The surface this binder covers is a mixed one: an exposed tryptophan and a short run of methionine and proline give it greasy spots, while arginines and lysines around them make much of it positively charged. It belongs to a DUF4174 domain-containing protein from Cyclobacterium, and the binder is a minibinder of 63 residues, built from helices. Every structure and every outcome below is computed; the verdicts express how good an interface is predicted to be, and no experiment stands behind them.

Target sequence: MFYLLTLLSLSLMINDPDPTTLKELQWKNRILLIFPGEQTKKLPELAWAEDLEEKLADRDLIYFTLGDSLSGNSDFTFSESYRHTLRKKYAPGCNMGCYVLIGKDGGAKLKKEQARVNWAELFATIDAMPMRIREMKRSENGTRR

Starting binder: SDIIREAARVVRRYYDAGLDDPEIYEALKRFLKRRGLDPDEVDEIASLFFEGGNIAEILERAQ

This is the structural model for those sequences.
């Protein structure tokens, strides 16, 4: 047994979390799915914003870039076959790159075909949602984040 | 407009009763089905009270 095999096994254990689905995330997270353009093959840019990580976490918002590889702001993963399902369902008509906001109720709330993610618009959309307003009231009055 | 206002009362009643968001969502869907809405209408309207968009715009569009 080589130490190389041991290191490879540890690397596989660290980098192989159980895949999830949108249904398993329902009622826990809001989700932004980010797709490359069919023509451009380019993902929308993740524009930098001040305190972005905190603002995302405050809204339970996780994102996934569904390019050649999967990336995002969480440890959650989708299987390769599930990524194909997501592209088929949400990416059609996405010529220049787009993103789709999925609410905590599992429904698509907003789809934009844009070269850059507009975080301010996304946060304003979420903050107007009745469930978000209730969450903020509960956080103000209780032990929630 | 009538159905949206009735749905709002249902959501408020169950919220005040301490039900959680998934429970209220399912209860609201049952209410809408009893009112004769088809499955797509049920899902669309139920979502408005949780992760829907602008409530004022939705009420303006409601019948």
């Amino acid at each position: 047994m080589f130490y190389l095999l041991t290191l490879l096994s540890l690397s596989l254990m660290i980098n192989d979390p159980d895949p999830t689905t949108l249904k398993e995330l329902q009622w826990k997270n809001r989700i932004l799915l980010i797709f490359p353009g069919e023509q451009t093959k380019k993902l929308p840019e993740l524009a930098w914003a001040e305190d972005l990580e905190e603002k995302l976490a405050d809204r339970d918002l996780i994102y996934f870039t569904l390019g050649d590889s999967l990336s995002g702001n969480s440890d959650f993963t989708f299987s390769e076959s599930y990524r194909h399902t997501l592209r088929k369902k949400y990416a059609p008509g996405c010529n220049m790159g787009c993103y789709v906001l999925i609410g905590k109720d599992g429904g698509a709330k907003l789809k934009k075909e844009q070269a850059r993610v507009n975080w301010a618009e996304l946060f304003a959309t979420i903050d107007a949602m009745p469930m978000r307003i209730r969450e903020m009231k509960r956080s103000e009055n209780g032990t929630r984040r | 407009s009538d159905i949206i206002r009735e749905a709002a009362r249902v959501v408020r009643r169950y919220y005040d009763a301490g039900l959680d968001d998934p429970e209220i969502y399912e209860a609201l869907k049952r209410f809408l089905k009893r009112r004769g809405l088809d499955p797509d209408e049920v899902d669309e309207i139920a979502s408005l009270f949780f992760e829907g968009g602008n409530i004022a715009e939705i009420l303006e569009r409601a019948q």

On the target, the patch includes Trp27, Arg30, the loop from Gly103 to Asp105, Lys109, and the stretch from Met129 through Arg134 to Arg138. The starting binder meets it mainly with helices 2 and 3. Each trial makes one replacement in the baseline, the best design so far, and a replacement is carried forward only if it improves on that baseline.

## Trial 1: Tyr15 to Lys

Binder Tyr15, on helix 1, lies against the target's Arg134. What happens when a positively charged lysine replaces this aromatic ring?

Predicted affinity is about the same, and the baseline stays as it was. Lys15 now sits near Arg134, a like charge, and binder Asp21 loses its salt bridge with target Arg138. The small effect suggests that this position tolerates change, even to a charge that looks unhelpful.

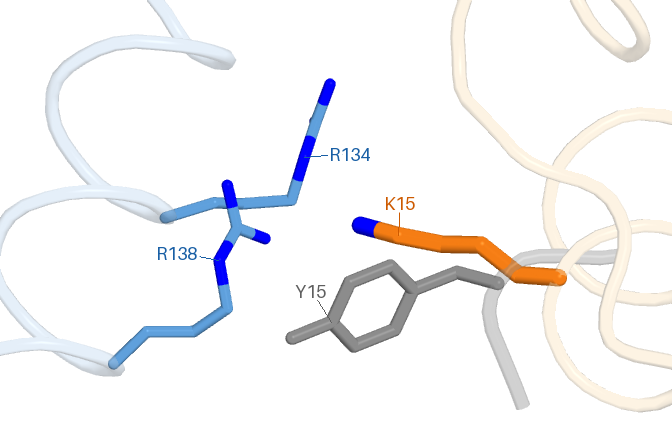
Tyr15 to Lys, with the old side chain in gray, the new one in orange, and the target's Arg134 and Arg138 in blue. These views use one predicted model apiece and draw its polar contacts as dashes; the description keeps to bonds found in a majority of the models.

## Trial 2: Phe49 to Tyr

Phe49, on helix 3 of the binder, hydrogen-bonds to target Arg134 through its backbone; its side chain has no listed contact. Does adding a hydroxyl to the ring matter?

Hardly: the complex is predicted to be neither stabilized nor destabilized to any real degree, so the baseline is kept. The backbone bond to Arg134 remains, though Asp21 again loses Arg138. Tyrosine preserves the aromatic ring, which probably explains the tolerance.

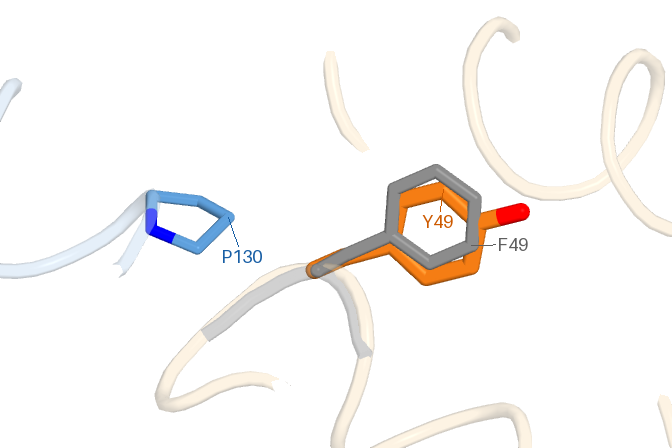
Phe49 to Tyr, shown with the target's Pro130.

## Trial 3: Glu51 to Met

Glu51, on helix 3, is the busiest residue of the binder. It forms a salt bridge with target Arg30, hydrogen-bonds to the backbone of Lys104, bonds through its own backbone to Lys109, and touches Gly103, Asp105, Met129 and Met131. Can methionine, similar in length but uncharged, take over?

The replacement is predicted to destabilize the complex severely, and it is dropped. The model finds no dependable placement for the variant, so there are no new contacts to read. The likely reason is the lost negative charge, which had faced a positively charged part of the target.

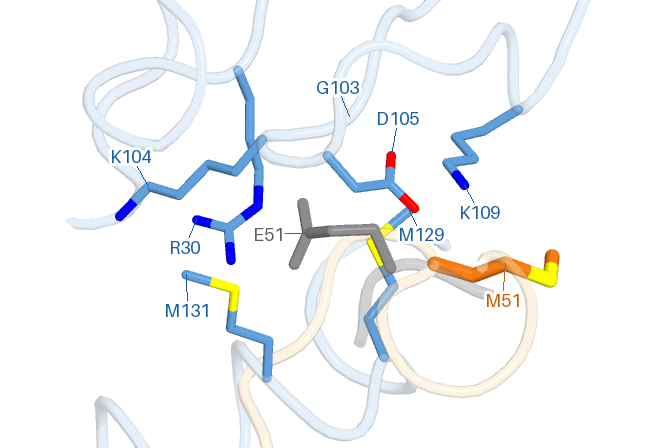
Glu51 to Met, laid onto the earlier design's pose, with target residues including Arg30, Lys104, Lys109 and Met131.

## Trial 4: Glu51 to Ile

The same glutamate, with its salt bridge to target Arg30 and its bond to the Lys104 backbone, now gives way to isoleucine. How does a branched, greasy side chain fare here?

Predicted affinity is far lower, and the baseline does not move. Once more the model gives no reliable arrangement of the two chains. Isoleucine, like methionine, can offer neither the charge nor the hydrogen bond of Glu51's side chain.

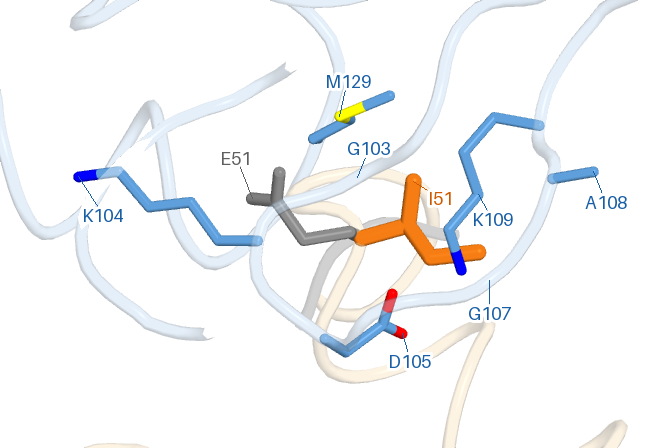
Glu51 to Ile, laid onto the earlier design's pose, with target residues including Gly103, Lys104, Asp105 and Lys109.

## Trial 5: Phe50 to His

Phe50, next along helix 3, rests on the target's Trp27 and Met131 and shares a backbone-to-backbone hydrogen bond with Met131. Will histidine, a smaller and more polar ring, serve in its place?

A large loss is predicted, and Phe50 is retained. No trustworthy pose emerges for the variant. Histidine's polarity is probably a poor match for the greasy surface of Trp27 and Met131.

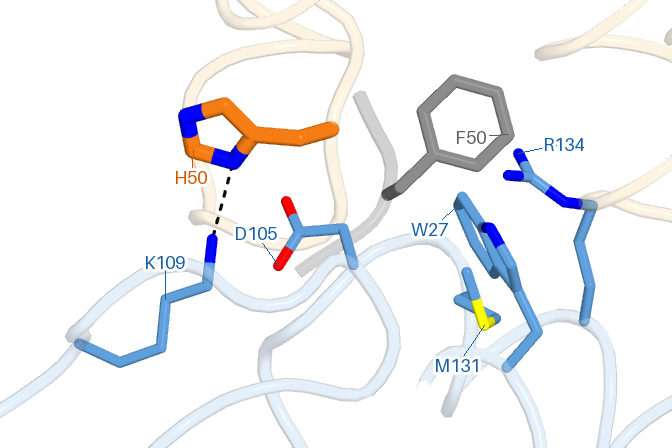
Phe50 to His, with target residues including Trp27, Asp105, Met131 and Arg134.

## Trial 6: Glu51 to Lys

Back at Glu51, the replacement is lysine, which reverses the charge beside target residues Arg30, Lys104 and Lys109. What should that do to the complex?

It is predicted to destabilize it strongly, leaving the baseline unchanged. The binding mode is again lost in the model. Like charges repel, so lysine probably turns an attraction into a clash of charge.

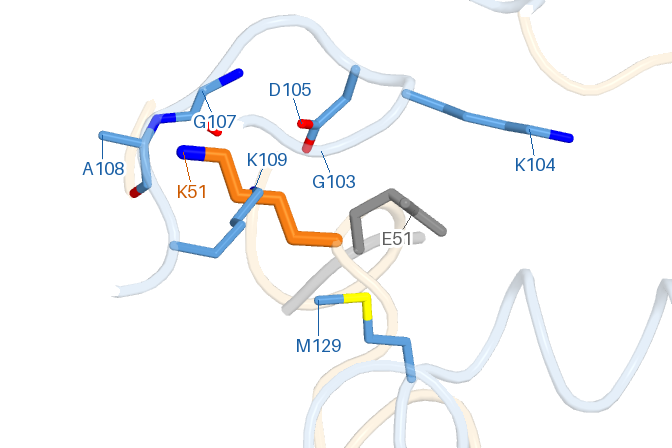
Glu51 to Lys, laid onto the earlier design's pose, with target residues including Lys104, Asp105 and Lys109.

## Trial 7: Tyr25 to Arg

Tyr25, on helix 2 of the binder, lies against the target's Trp27 and Asp105. Arginine could in principle be drawn to that aspartate, but it gives up the aromatic ring. Which consideration weighs more?

Predicted affinity falls by a wide margin, and the tyrosine stays. With no confident placement of the variant, the reason must be inferred: the ring's contact with Trp27 seems to be worth more than any attraction to Asp105.

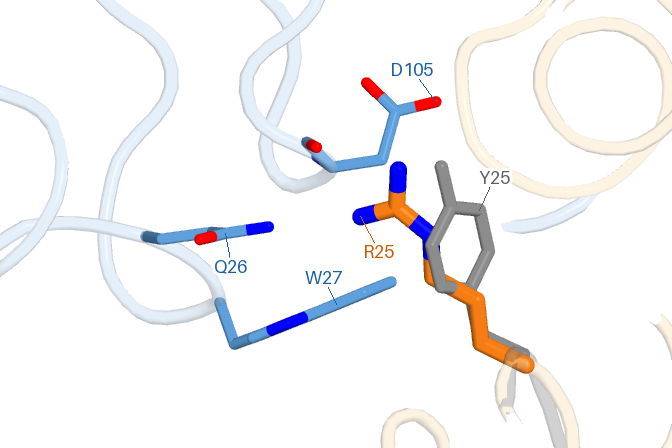
Tyr25 to Arg, laid onto the earlier design's pose, with the target's Gln26, Trp27 and Asp105.

## Trial 8: Gly52 to Trp

Gly52 sits in the loop after helix 3, making only slight contact with target residues Lys109, Met129 and Pro130. Is there room, and use, for the largest side chain of all?

The variant is predicted to destabilize the complex, so it is not carried forward. Its placement is no longer dependable. A bulky, greasy group probably fits badly where glycine had no side chain.

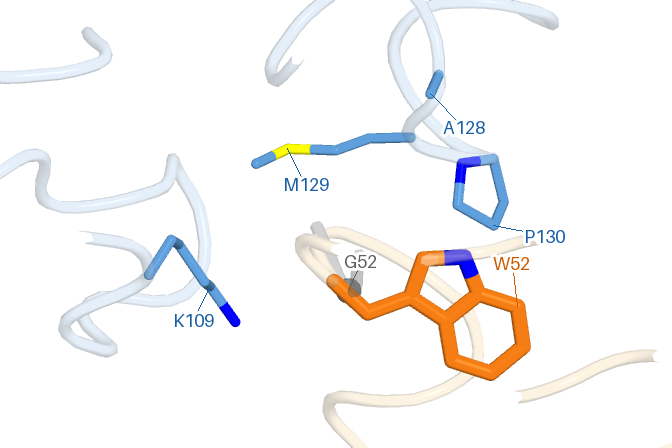
Gly52 to Trp, with the target's Lys109, Ala128, Met129 and Pro130.

## Trial 9: Phe49 to Leu

Phe49 reappears, its backbone still bonded to target Arg134. Leucine is also hydrophobic but has no ring. Is being hydrophobic enough?

No: predicted affinity is much lower, and the baseline holds. The model cannot settle on a pose. The listed contacts do not explain this, since the side chain had none with the target; as tyrosine was tolerated, an aromatic ring may be what the position needs.

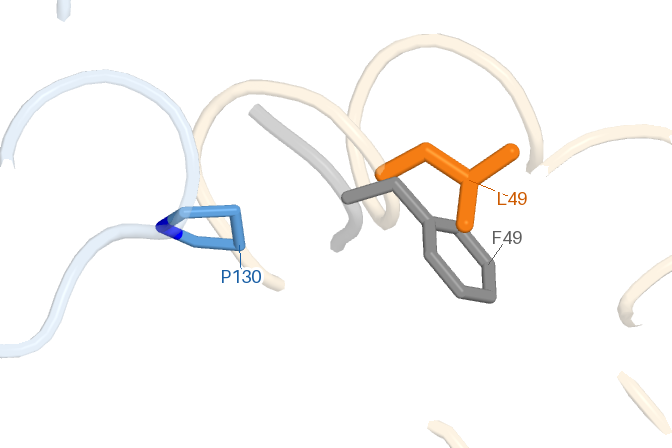
Phe49 to Leu, shown with the target's Pro130.

## Trial 10: Glu51 to Arg

Arginine now replaces Glu51, the partner of target Arg30. It is long and can form several hydrogen bonds, but it is positively charged. Does the extra bonding capacity help?

The complex is predicted to be badly destabilized, and Glu51 remains. No reliable interface is modelled. As with lysine, the likely fault is a positive charge set among the target's own.

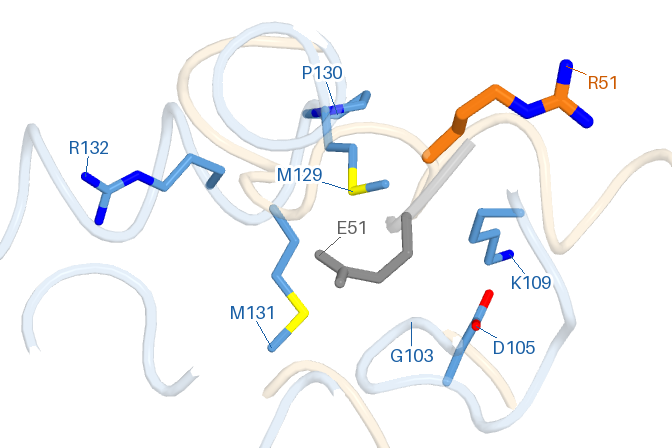
Glu51 to Arg, laid onto the earlier design's pose, with target residues including Asp105, Lys109, Met131 and Arg132.

## Trial 11: Gly52 to Asn

The loop glycine, lightly touching target Lys109, Met129 and Pro130, is replaced by asparagine, which is polar and moderate in size. How does the loop take it?

Almost with indifference: predicted affinity is level with the baseline, which is left alone. Asn52 grazes the target's Ala128, Met129 and Pro130. A polar side chain can probably stay in water here, so it costs little and adds little.

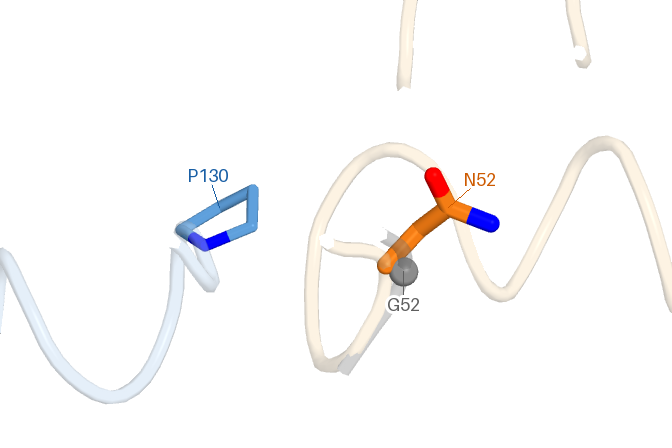
Gly52 to Asn, shown with the target's Pro130.

## Trial 12: Phe50 to Met

Phe50 touches target Trp27 and Met131 and pairs with Met131 through the backbone. Methionine gives up the ring but stays hydrophobic, with a flexible chain. Is that a fair exchange?

It is better than fair. Predicted affinity is higher, and Met50 joins the baseline. It keeps Trp27 and the backbone pairing, though its side-chain contact with Met131 goes. Elsewhere, Tyr15 gains target Lys137 and Arg138, Leu19 gains a backbone bond to Arg138, and Tyr25 loses Asp105. A flexible, greasy side chain probably suits Trp27 well.

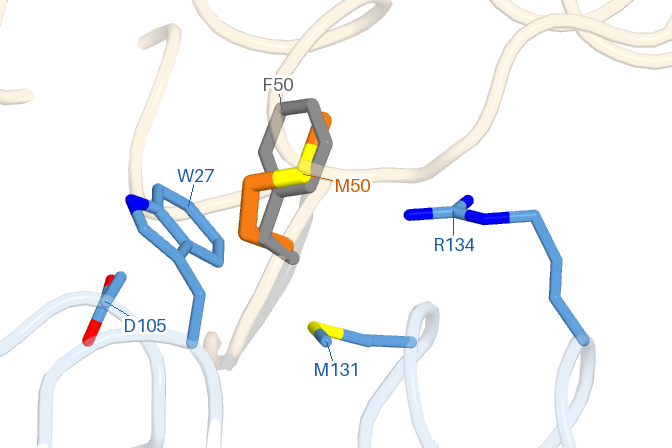
Phe50 to Met, with the target's Trp27, Asp105, Met131 and Arg134.

## Trial 13: Arg12 to Ile

Arg12, on helix 1 of the binder, has no steady contact with the target. Can isoleucine replace it without consequence?

The change is predicted to destabilize the complex, and it is set aside. Ile12 makes no steady contact either; the one recorded difference is that Tyr15 loses target Lys137. That is thin evidence, and the contacts do not really explain the drop.

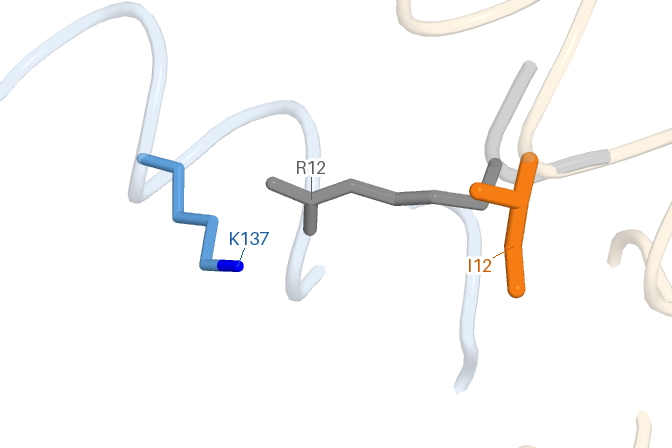
Arg12 to Ile, shown with the target's Lys137.

## Trial 14: Gly52 to Leu

Leucine is close to asparagine in size but greasy. What does it do at Gly52, whose contacts with target Lys109, Met129 and Pro130 are slight?

Predicted affinity drops sharply, so glycine stays. The pose is no longer dependable. Since asparagine was tolerated and tryptophan was not, the trouble probably lies with large hydrophobic groups in this loop.

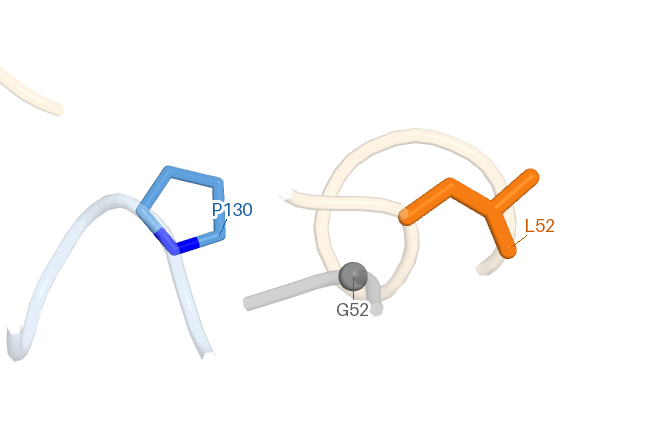
Gly52 to Leu, shown with the target's Pro130.

## Trial 15: Asp21 to Trp

Asp21, on helix 2, touches target Met131 and forms salt bridges with Arg134 and Arg138. Could a broad aromatic surface make up for losing those charges?

Not according to the model, which predicts a heavy loss of stability; the baseline keeps its aspartate. No convincing pose remains. Tryptophan is bulky and cannot form salt bridges with the arginines, which is the likeliest reason.

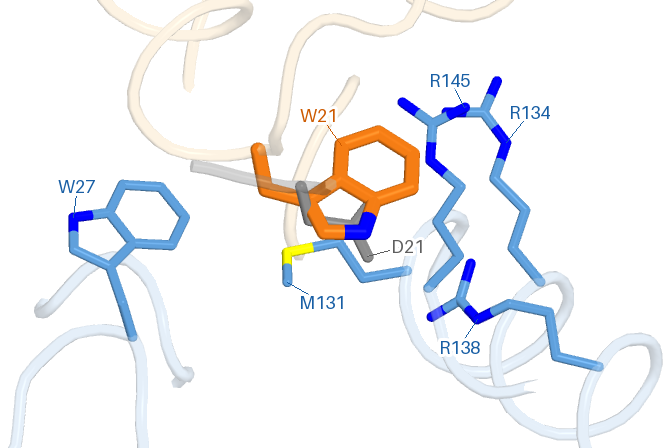
Asp21 to Trp, with target residues including Trp27, Met131, Arg134 and Arg138.

## Trial 16: Gly53 to Pro

Gly53, the next loop residue, makes faint contact with target Ala128, Met129 and Pro130. Proline is rigid where glycine is flexible. Does the loop gain or suffer?

It gains a great deal: the replacement is predicted to stabilize the complex strongly and enters the baseline. Pro53 rests on target Thr125, while Glu51 loses its backbone bond to Lys109. A stiffer loop, already shaped for binding, is a plausible reason.

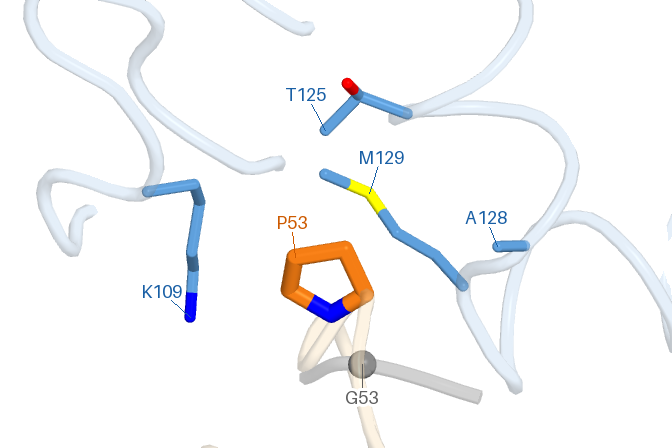
Gly53 to Pro, with the target's Lys109, Thr125, Ala128 and Met129.

## Trial 17: Ser47 to Ala

Ser47, on helix 3 of the binder, hydrogen-bonds to target Asp105 and Lys109. What is lost when alanine removes its hydroxyl?

Very little, it seems. Predicted affinity is nearly identical, and the serine is kept. Ala47 only brushes Asp105 and Lys109, so these hydrogen bonds probably add little, perhaps because water can satisfy the same groups.

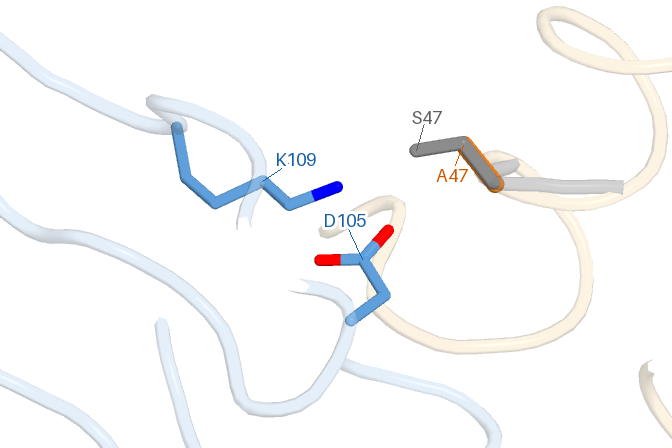
Ser47 to Ala, with the target's Asp105 and Lys109.

## Trial 18: Asn54 to Glu

Asn54, in the same loop, has no steady contact with the target. Does a negative charge there make any difference?

Yes: predicted affinity is higher, and Glu54 is carried forward, although it touches nothing steadily itself. Asp21 gains target Trp27 and Met50 gains Met131, but Tyr15, Leu19 and Asp21 all lose their links to Arg138. With gains and losses mixed, the contacts leave the cause open.

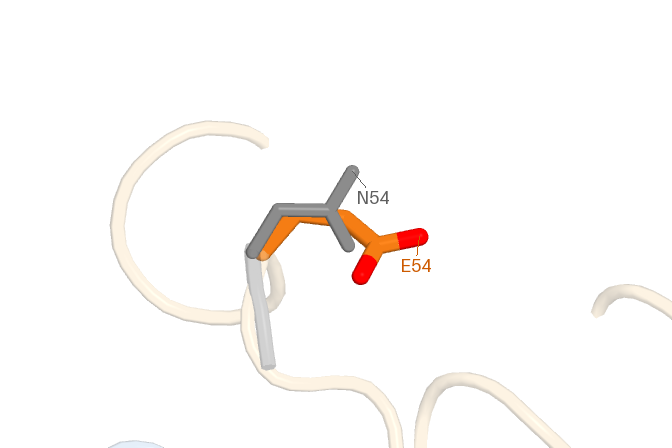
Asn54 to Glu, where no target residue is close enough to be drawn.

## Trial 19: Ile24 to Val

Ile24, on helix 2, also lacks a steady target contact. Valine is the same kind of side chain, one carbon shorter. Can so small a trim register?

It does. The replacement is predicted to stabilize the complex, and Val24 joins the baseline. No contact with the target changes, so the interface offers no explanation; an effect within the binder itself is possible.

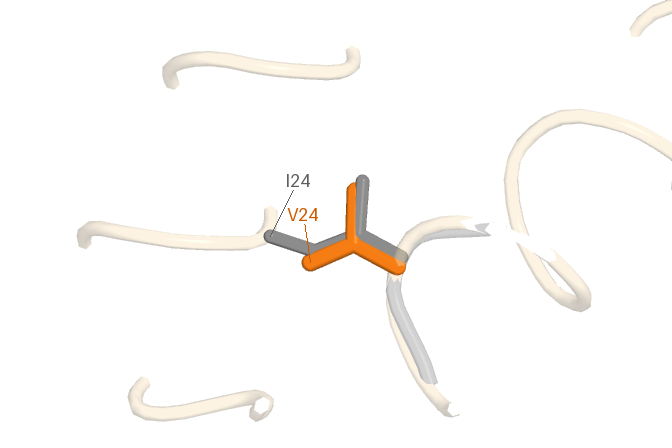
Ile24 to Val, where no target residue is close enough to be drawn.

## The design that results

The best design is therefore the last baseline, carrying Val24, Met50, Pro53 and Glu54. Its predicted affinity is far higher than the starting binder's.

Final binder: SDIIREAARVVRRYYDAGLDDPEVYEALKRFLKRRGLDPDEVDEIASLFMEGPEIAEILERAQ

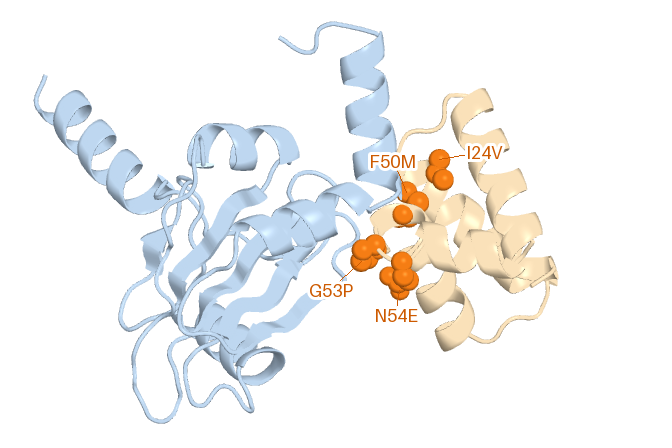
The whole final complex, with the target in pale blue, the binder in pale orange, and the side chains that differ from the start as orange spheres.

## What this target wants from a binder

The predictions favor a negatively charged centre with greasy contacts around it. Position 51 is the clearest case: glutamate faces target Arg30 and Lys104, and neither hydrophobic nor positively charged replacements are tolerated. Around target Trp27 and Met131, position 50 calls for a hydrophobic side chain, with methionine favored over phenylalanine and histidine rejected. Tyrosine suits position 25, beside Trp27, where arginine fails. Position 49 accepts phenylalanine or tyrosine but not leucine, for reasons its contacts do not show.

Aspartate is the safer choice at position 21, though only tryptophan was tried against it, and its salt bridges are absent from the final model. In the loop, position 52 should stay small or polar, avoiding large hydrophobic groups, while proline is strongly favored at 53. Positions 15 and 47 appear forgiving. Pro22 and Ile55 touch target Trp27 and Pro130, but their value is untested.

Finally, a residue need not touch the target to matter: changes at 12, 24 and 54 all shift the prediction, without a clear explanation from the contacts.